Interviewer: The target is the DUF3861 domain-containing protein from Crenobacter luteus, with this sequence: MQGHQYRITVAPLGADGLPHGEALAFDAPCHDDMLAVAARLKTAALFDDDTTTRLAVGLKLFGEVLIEQRAHPLFAPLAGGAFADFMRGLKTAARTASND

The starting nanobody, numbered sequentially along its chain, is: QVQLVESGGGLVQAGGSLRLSCAASRSDEIIDKMGWYRQAPGKQRELVADILRDGGTNYADSVKGRFTIARDNAKNTAYLQMNSLKPEDTAVYYCNAEPLVRLDGPLWGQGTQVTVSS

Predicted starting complex, target first:
Amino acid sequence: MQGHQYRITVAPLGADGLPHGEALAFDAPCHDDMLAVAARLKTAALFDDDTTTRLAVGLKLFGEVLIEQRAHPLFAPLAGGAFADFMRGLKTAARTASND
Amino acid sequence: QVQLVESGGGLVQAGGSLRLSCAASRSDEIIDKMGWYRQAPGKQRELVADILRDGGTNYADSVKGRFTIARDNAKNTAYLQMNSLKPEDTAVYYCNAEPLVRLDGPLWGQGTQVTVSS
């Protein structure tokens, strides 16, 4: 695969806002530079930075699974339909925000 | 990296036909949209035709009824059948592809010369 590798850690937070309990950690490949994607989407200003960051990371993690499992019956329909419409809309919004 | 491999251009007399092909080099990529743009000397690049993975097509008015776009999803390949060619169709034709999930894009081919003599 041509791309990047990331270590993702999900660390639960306690009521004091500090890590508490067992974390989930895994390595994830990504065709895109995930950090650059997040930055690019933030310039589009569709949402605040926190929402955009969650969208970018979640979308790229989910999207890589969709690519890998594209023949699986759960995922095959997502190569079209509402998910494809969402991706087209997101790309259009990001490109329009660039003033070009 | 996905690359687009184009073929099928050339010189043809008015009224003739040509068929362009464009194949994405990696079969494990999901390509949402494939198509062609063309650019004649001194003109801006313009959409000719594109086709979505689900089969939806879009054509420039100037080519409707004469050109037909199709794709083979198993091969990640699109085909442009160009019939009833006119000298005005003379241009460099560029294959274009838009990945579904990746935000890197669109991808462009190297271009294929199509020349229609009168």
């Amino acid at each position: 695969m041509q791309g990047h590798q990331y270590r993702i850690t999900v660390a639960p937070l306690g009521a004091d806002g500090l890590p508490h309990g067992e974390a989930l950690a895994f390595d994830a490949p990504c065709h895109d530079d995930m950090l650059a994607v997040a930055a690019r989407l933030k310039t589009a200003a569709l949402f605040d930075d926190d929402t955009t960051t969650r969208l970018a990371v979640g979308l790229k993690l989910f999207g890589e699974v969709l690519i890998e499992q594209r023949a699986h019956p759960l995922f095959a329909p997502l190569a079209g339909g509402a998910f494809a419409d969402f991706m087209r809309g997101l790309k259009t919004a990001a490109r329009t925000a660039s003033n070009d | 990296q996905v690359q687009l491999v184009e073929s099928g251009g050339g010189l043809v007399q008015a009224g003739g036909s040509l068929r362009l092909s464009c194949a994405a080099s990696r079969s494990d990529e999901i390509i949402d949209k494939m198509g062609w743009y063309r650019q004649a000397p001194g003109k801006q690049r313009e959409l000719v035709a594109d086709i979505l993975r689900d089969g939806g097509t879009n054509y420039a008015d100037s080519v409707k009824g004469r050109f037909t776009i199709a794709r083979d999803n198993a091969k990640n390949t699109a085909y442009l059948q160009m019939n009833s060619l006119k000298p005005e169709d003379t241009a460099v034709y560029y294959c274009n592809a838009e990945p579904l999930v990746r935000l890197d894009g669109p991808l462009w081919g190297q271009g294929t010369q199509v020349t229609v003599s009168s």

Designer: Every structure and change in binding described here is a computed prediction, not a measurement.

Interviewer: What does L100F, in the binder's CDR3, do?

Designer: It is predicted to weaken binding. The binder's L100 nestles against target A79, F83, A84 and M87, with a backbone hydrogen bond to target K91. With phenylalanine there, the nanobody cannot be placed reliably, so there are no new contacts to read. The rigid ring may be too large for this hydrophobic patch. The starting design remains the parent, the best design so far.

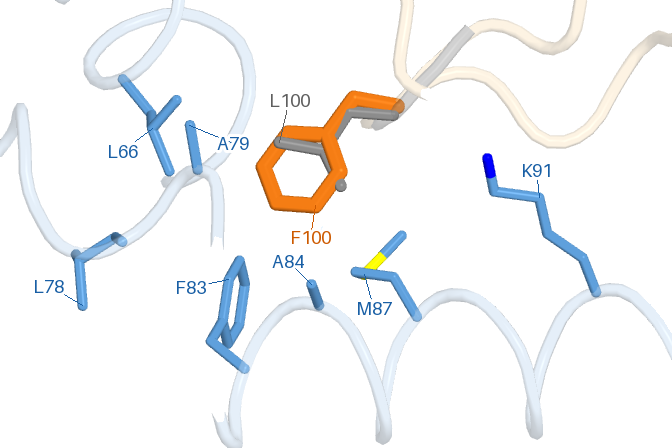
L100F beside target A79, F83, A84 and M87, with the old side chain in gray, the new one in orange and target residues in blue. Dashes in these pictures mark polar contacts in a single prediction; a bond that most other predictions lack is treated as absent in the text.

Interviewer: And I30D, in CDR1?

Designer: Predicted binding is essentially unchanged. Isoleucine lies against target L66, I67 and R70, whereas aspartate only grazes R70 and A79. Elsewhere, binder D104 gains a backbone hydrogen bond to target D32. Either that compensates or the lost packing matters little. The parent keeps I30.

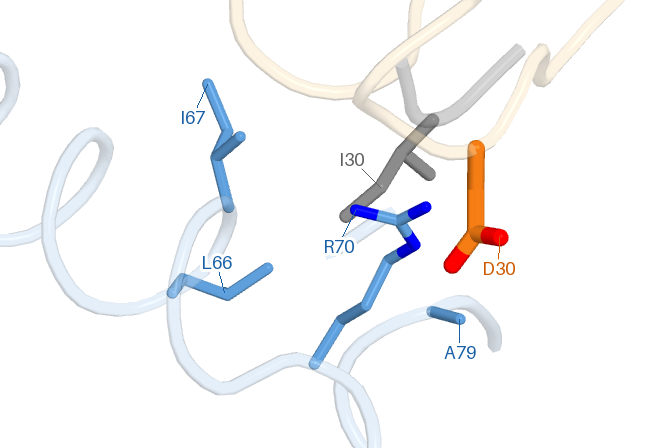
I30D with target L66, I67, R70 and A79.

Interviewer: What about R53N, in CDR2?

Designer: This variant is predicted to bind about as well as the parent. Arginine rests on target A79, while asparagine hydrogen-bonds to that residue's backbone, and binder L103 picks up target L41. It looks like an even exchange, and the substitution is not kept.

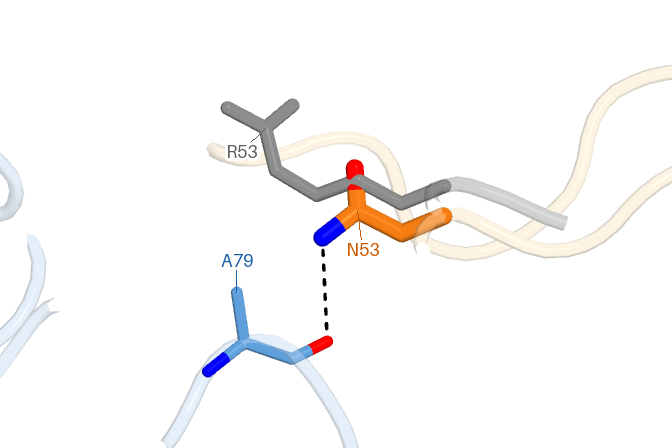
R53N next to target A79.

Interviewer: How does V101T, in CDR3, fare?

Designer: It is predicted to strengthen binding. Threonine has valine's branched shape, with a hydroxyl replacing a methyl. It keeps the backbone hydrogen bond to target K60 and the contact with G63, but touches F83 instead of I67. Binder E29, I30 and L103 gain packing against target H31, A79 and M87, respectively. Meanwhile, binder E98 loses its salt bridge to target K91, and binder G105 its backbone hydrogen bond to target R95. The hydroxyl has no evident partner, so the benefit may come from the loops settling differently. This variant becomes the parent.

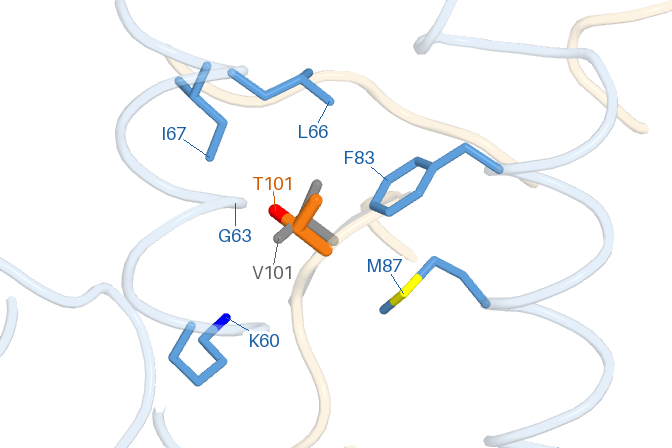
V101T among target K60, G63, I67 and F83.

Interviewer: What happens with E98D and P99A together, also in CDR3?

Designer: The pair makes a better predicted binder. Glutamate forms a salt bridge with target R95, while the shorter aspartate only brushes K91 and R95. Alanine preserves proline's backbone hydrogen bond to target K91, and binder R102 gains a hydrogen bond to the backbone of target H31. Removing the proline ring might let the loop relax, but neither substitution can be credited separately. Both are carried forward.

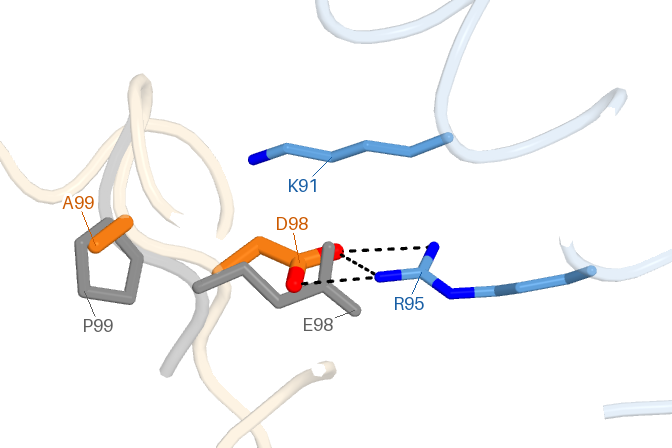
E98D and P99A near target K91 and R95.

Interviewer: Further along CDR3, what does D104W do?

Designer: It leaves predicted binding about where it is. The binder's aspartate sits against target D32, like charge beside like charge, and has a backbone hydrogen bond to target R40. Tryptophan removes that repulsion and lies on target R40, L41 and A94. Binder D54 gains a salt bridge to target R88, and binder L103 gains contacts with target L90 and R95. However, L103 loses its backbone hydrogen bond to target D32, and binder R102 lets go of target H31. Gains and losses seem to cancel, so the parent stands.

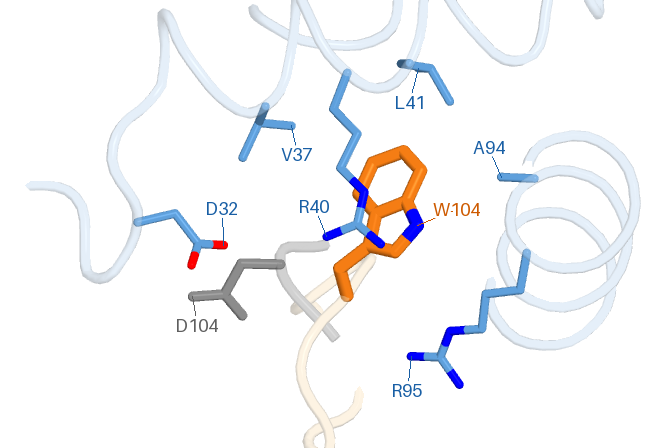
D104W with target D32, R40, L41 and A94.

Interviewer: And L100A, in the same loop?

Designer: That variant is predicted to bind more weakly. Of leucine's packing partners on the target, alanine reaches only A84, and the backbone hydrogen bond to K91 disappears. Binder T101 gains target I67, but binder D28 and L103 lose packing against target H31 and K91, respectively. Taken with the phenylalanine result, this suggests the patch suits a hydrophobic side chain of intermediate size. Leucine stays.

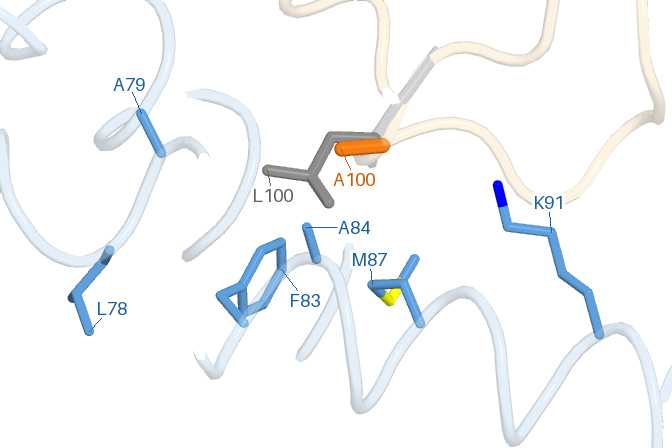
L100A facing target A79, F83, A84 and M87.

Interviewer: What comes of combining I30R in CDR1 with D98G, T101S and G105R in CDR3?

Designer: The combination is predicted to impair binding severely. In the parent, I30 leans on target R70 and A79, and T101 engages target K60 and G63. Binder D98 lightly touches target K91 and R95, as binder G105 does target R40. The variant has no dependable placement, so the contacts cannot identify a cause. Adding arginines and removing an acid near so many positive target residues could cause repulsion, but that is conjecture. None is kept.

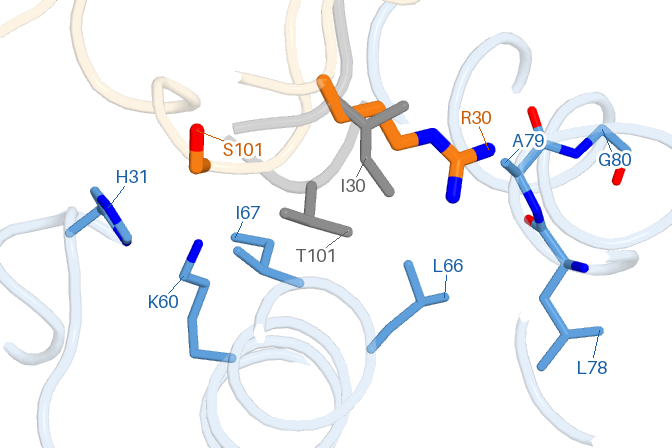
T101S and I30R laid onto the parent's pose, with target H31, K60, L66, I67 and A79.

Interviewer: What about D32Q, in the binder's CDR1?

Designer: It is a poorer predicted binder. Binder D32 forms a salt bridge with target R88, and neutral glutamine merely skims A79, A84 and R88. With no other substitution involved, the lost charge pairing is the likely reason. The aspartate is retained.

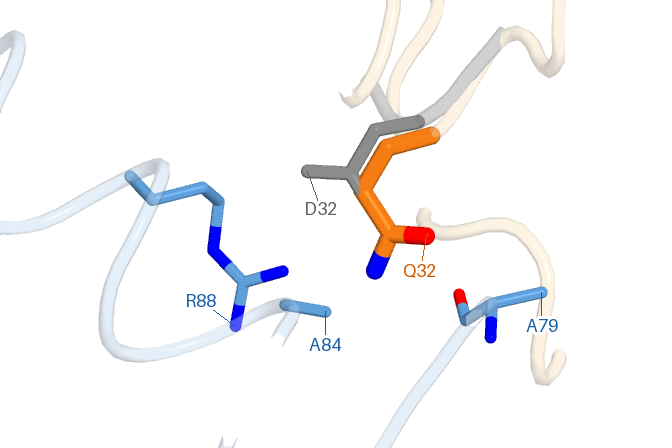
Binder D32Q beside target A79, A84 and R88.

Interviewer: Back in CDR3, how does D104G turn out?

Designer: This one is predicted to bind more tightly. Glycine removes the negative charge beside target D32 and makes a backbone hydrogen bond to that residue in place of the one to R40. The gain comes even though binder R102 loses its contacts with target H31 and its salt bridge to target D32. Tryptophan also removes the charge, without benefit, so relieving the repulsion may pay off only with a small or flexible residue. G104 joins the parent.

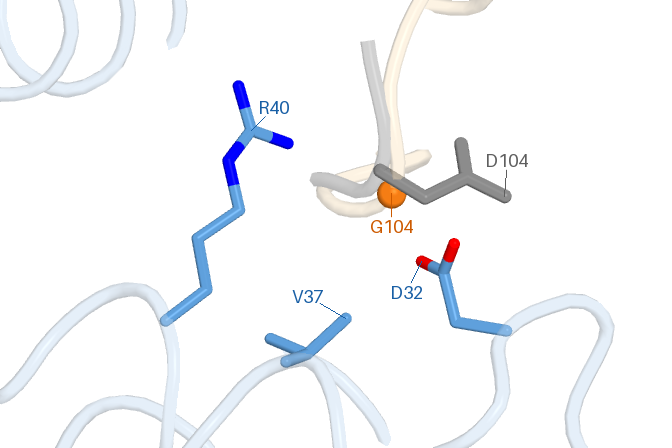
D104G with target D32, V37 and R40.

Interviewer: What of D54F in CDR2 together with D98L in CDR3?

Designer: Together they are predicted to weaken binding greatly. In the current parent, D54 forms a salt bridge with target R88, and D98 now forms one with target K91. Phenylalanine instead rests on target A79 and G80, and leucine on K91. Binder E29, T101 and L103 also lose packing against target I67, F83 and K91, respectively. The new nonpolar contacts apparently cannot repay those losses, though the blame cannot be divided. Both aspartates stay.

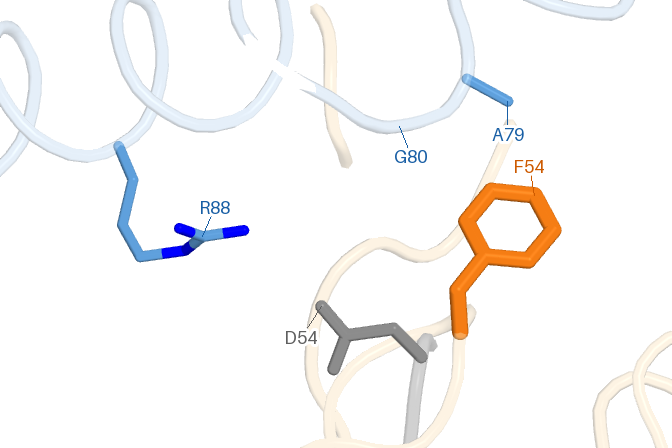
D54F near target A79, G80 and R88.

Interviewer: And T101S with L103I, both in CDR3?

Designer: They are predicted to impair binding. Serine keeps threonine's contacts with target K60 and G63 but loses F83. The parent's L103 reaches target V37, L59, K60, M87 and K91, with backbone hydrogen bonds to target D32 and R40. Isoleucine touches V37, L41 and M87, and keeps only the bond to D32. Binder R102 also loses its backbone bond to target K91, while new links form from binder D98 to target R95 and binder G104 to target R40. Reduced packing at either position could be responsible, so even conservative substitutions may matter here. The parent is unchanged.

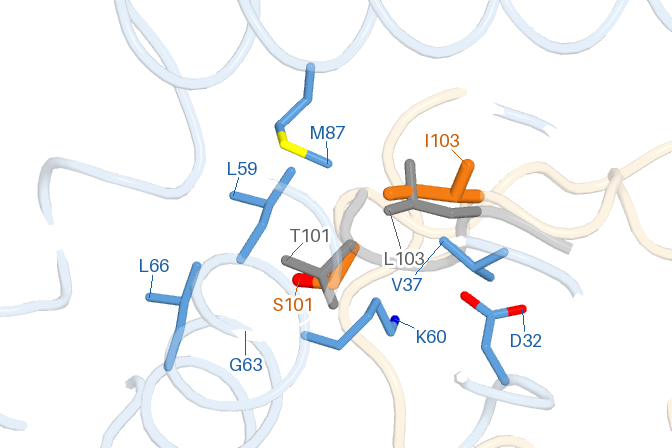
L103I and T101S among target V37, L59, K60, G63 and M87.

Interviewer: What do D28N and K33T do in CDR1?

Designer: They make no appreciable difference to predicted binding. Asparagine gives up some packing on target H31 but preserves aspartate's hydrogen bond to it and the backbone bond to target R70, neither of which requires a charge. Binder position 33 has no persistent contact as either lysine or threonine. Neither substitution is adopted.

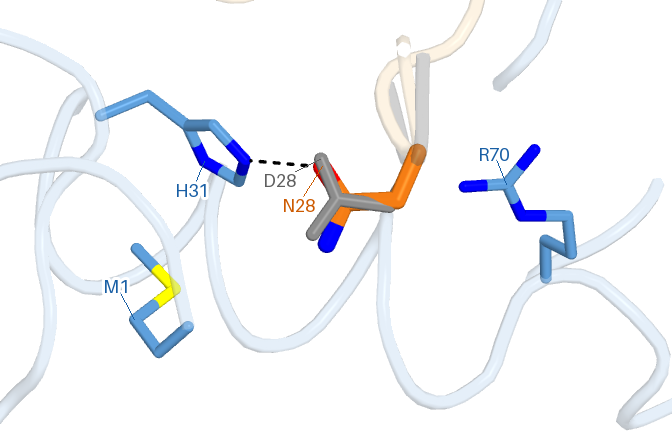
D28N with target M1, H31 and R70.

Interviewer: How about E29L, in the same loop?

Designer: It is a far poorer predicted binder. Glutamate lies against target H31 and I67, while leucine keeps only H31. Binder T101 loses target F83, and binder R102 regains its salt bridge to target D32. These modest changes do not explain so large a drop. E29 stays.

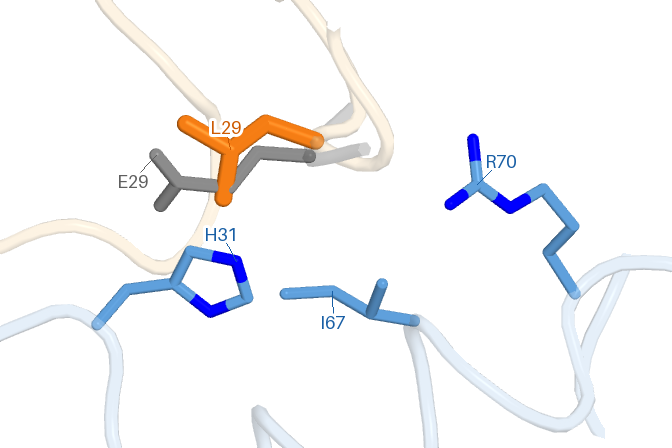
E29L beside target H31, I67 and R70.

Interviewer: What happens with R53Y and D54N in CDR2, plus L100V and G104S in CDR3?

Designer: The set is predicted to improve binding. Tyrosine extends arginine's contact with target A79 to G80. Asparagine also settles on G80, giving up aspartate's salt bridge to target R88. Valine retains target A79, F83, A84 and the backbone bond to K91, but no longer reaches M87. Serine keeps glycine's backbone bond to target D32 and adds a side-chain hydrogen bond to it. Elsewhere, binder T101 and L103 lose target F83 and L59, respectively. The new packing and hydrogen bonding plausibly outweigh the losses, but no individual contribution is isolated. All of these substitutions enter the parent.

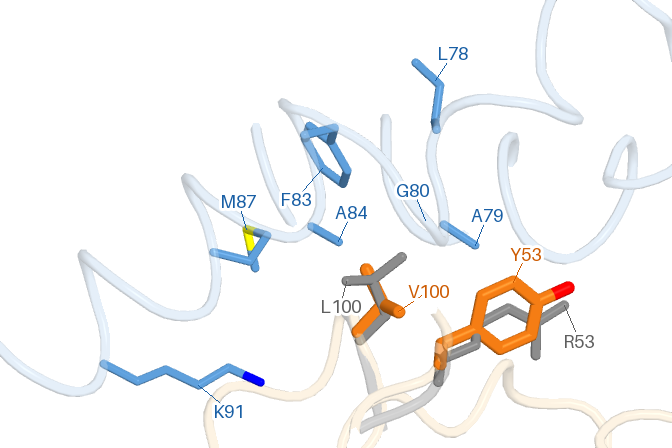
L100V and R53Y with target A79, G80, F83, A84 and M87.

Interviewer: And L103G, in CDR3?

Designer: That variant is predicted to bind much more weakly. Leucine sits among target V37, K60, M87 and K91, with backbone hydrogen bonds to target D32 and R40. With glycine, no trustworthy arrangement of the complex emerges. Removing the side chain probably leaves a cavity and loosens the loop, suggesting that L103 is an anchor. It is retained.

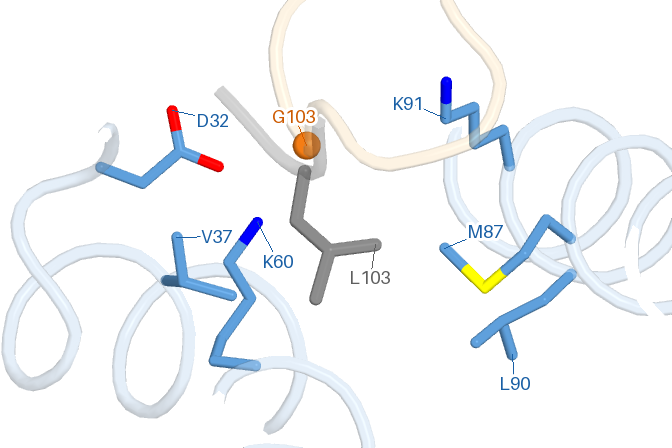
L103G amid target V37, K60, M87 and K91.

Interviewer: Which design is best overall?

Designer: The one carrying R53Y, D54N, E98D, P99A, L100V, V101T and D104S. It is predicted to bind far more tightly than the start, and its interface is modelled with confidence. Its sequence is: QVQLVESGGGLVQAGGSLRLSCAASRSDEIIDKMGWYRQAPGKQRELVADILYNGGTNYADSVKGRFTIARDNAKNTAYLQMNSLKPEDTAVYYCNADAVTRLSGPLWGQGTQVTVSS

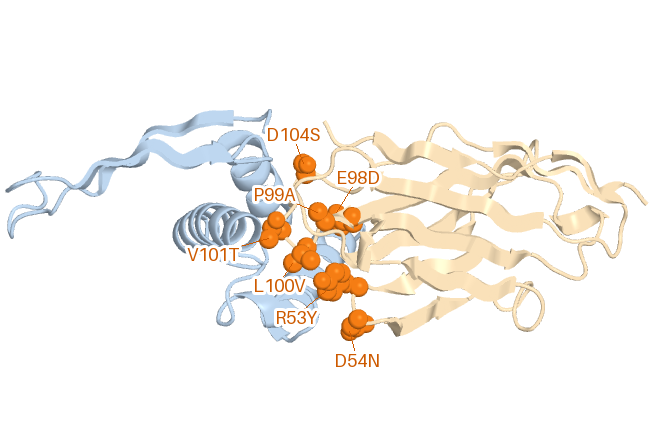
The whole final complex, with the target in pale blue, the binder in pale orange and side chains that differ from the start as orange spheres.

Interviewer: So what does this target want from a binder?

Designer: The predictions favor a CDR3 that fits closely against the target's helices and makes backbone hydrogen bonds to target D32, R40, K60 and K91. In that loop, they favor leucine at 103, a medium aliphatic side chain at 100, threonine at 101, and a small, uncharged residue at 104 beside target D32. Binder D98 and A99 are favored as a pair.

In CDR1, they favor keeping E29, along with the binder's D32 opposite target R88. In CDR2, Y53 and N54 cover target A79 and G80, though their support comes only from a combined variant. Binder positions 28, 30 and 33 appear more tolerant.

The predictions argue against stripping the side chain at binder position 100 or 103, placing phenylalanine at 100, leaving an acid at 104, or swapping acids for hydrophobic residues at 29 or at 54 and 98 together.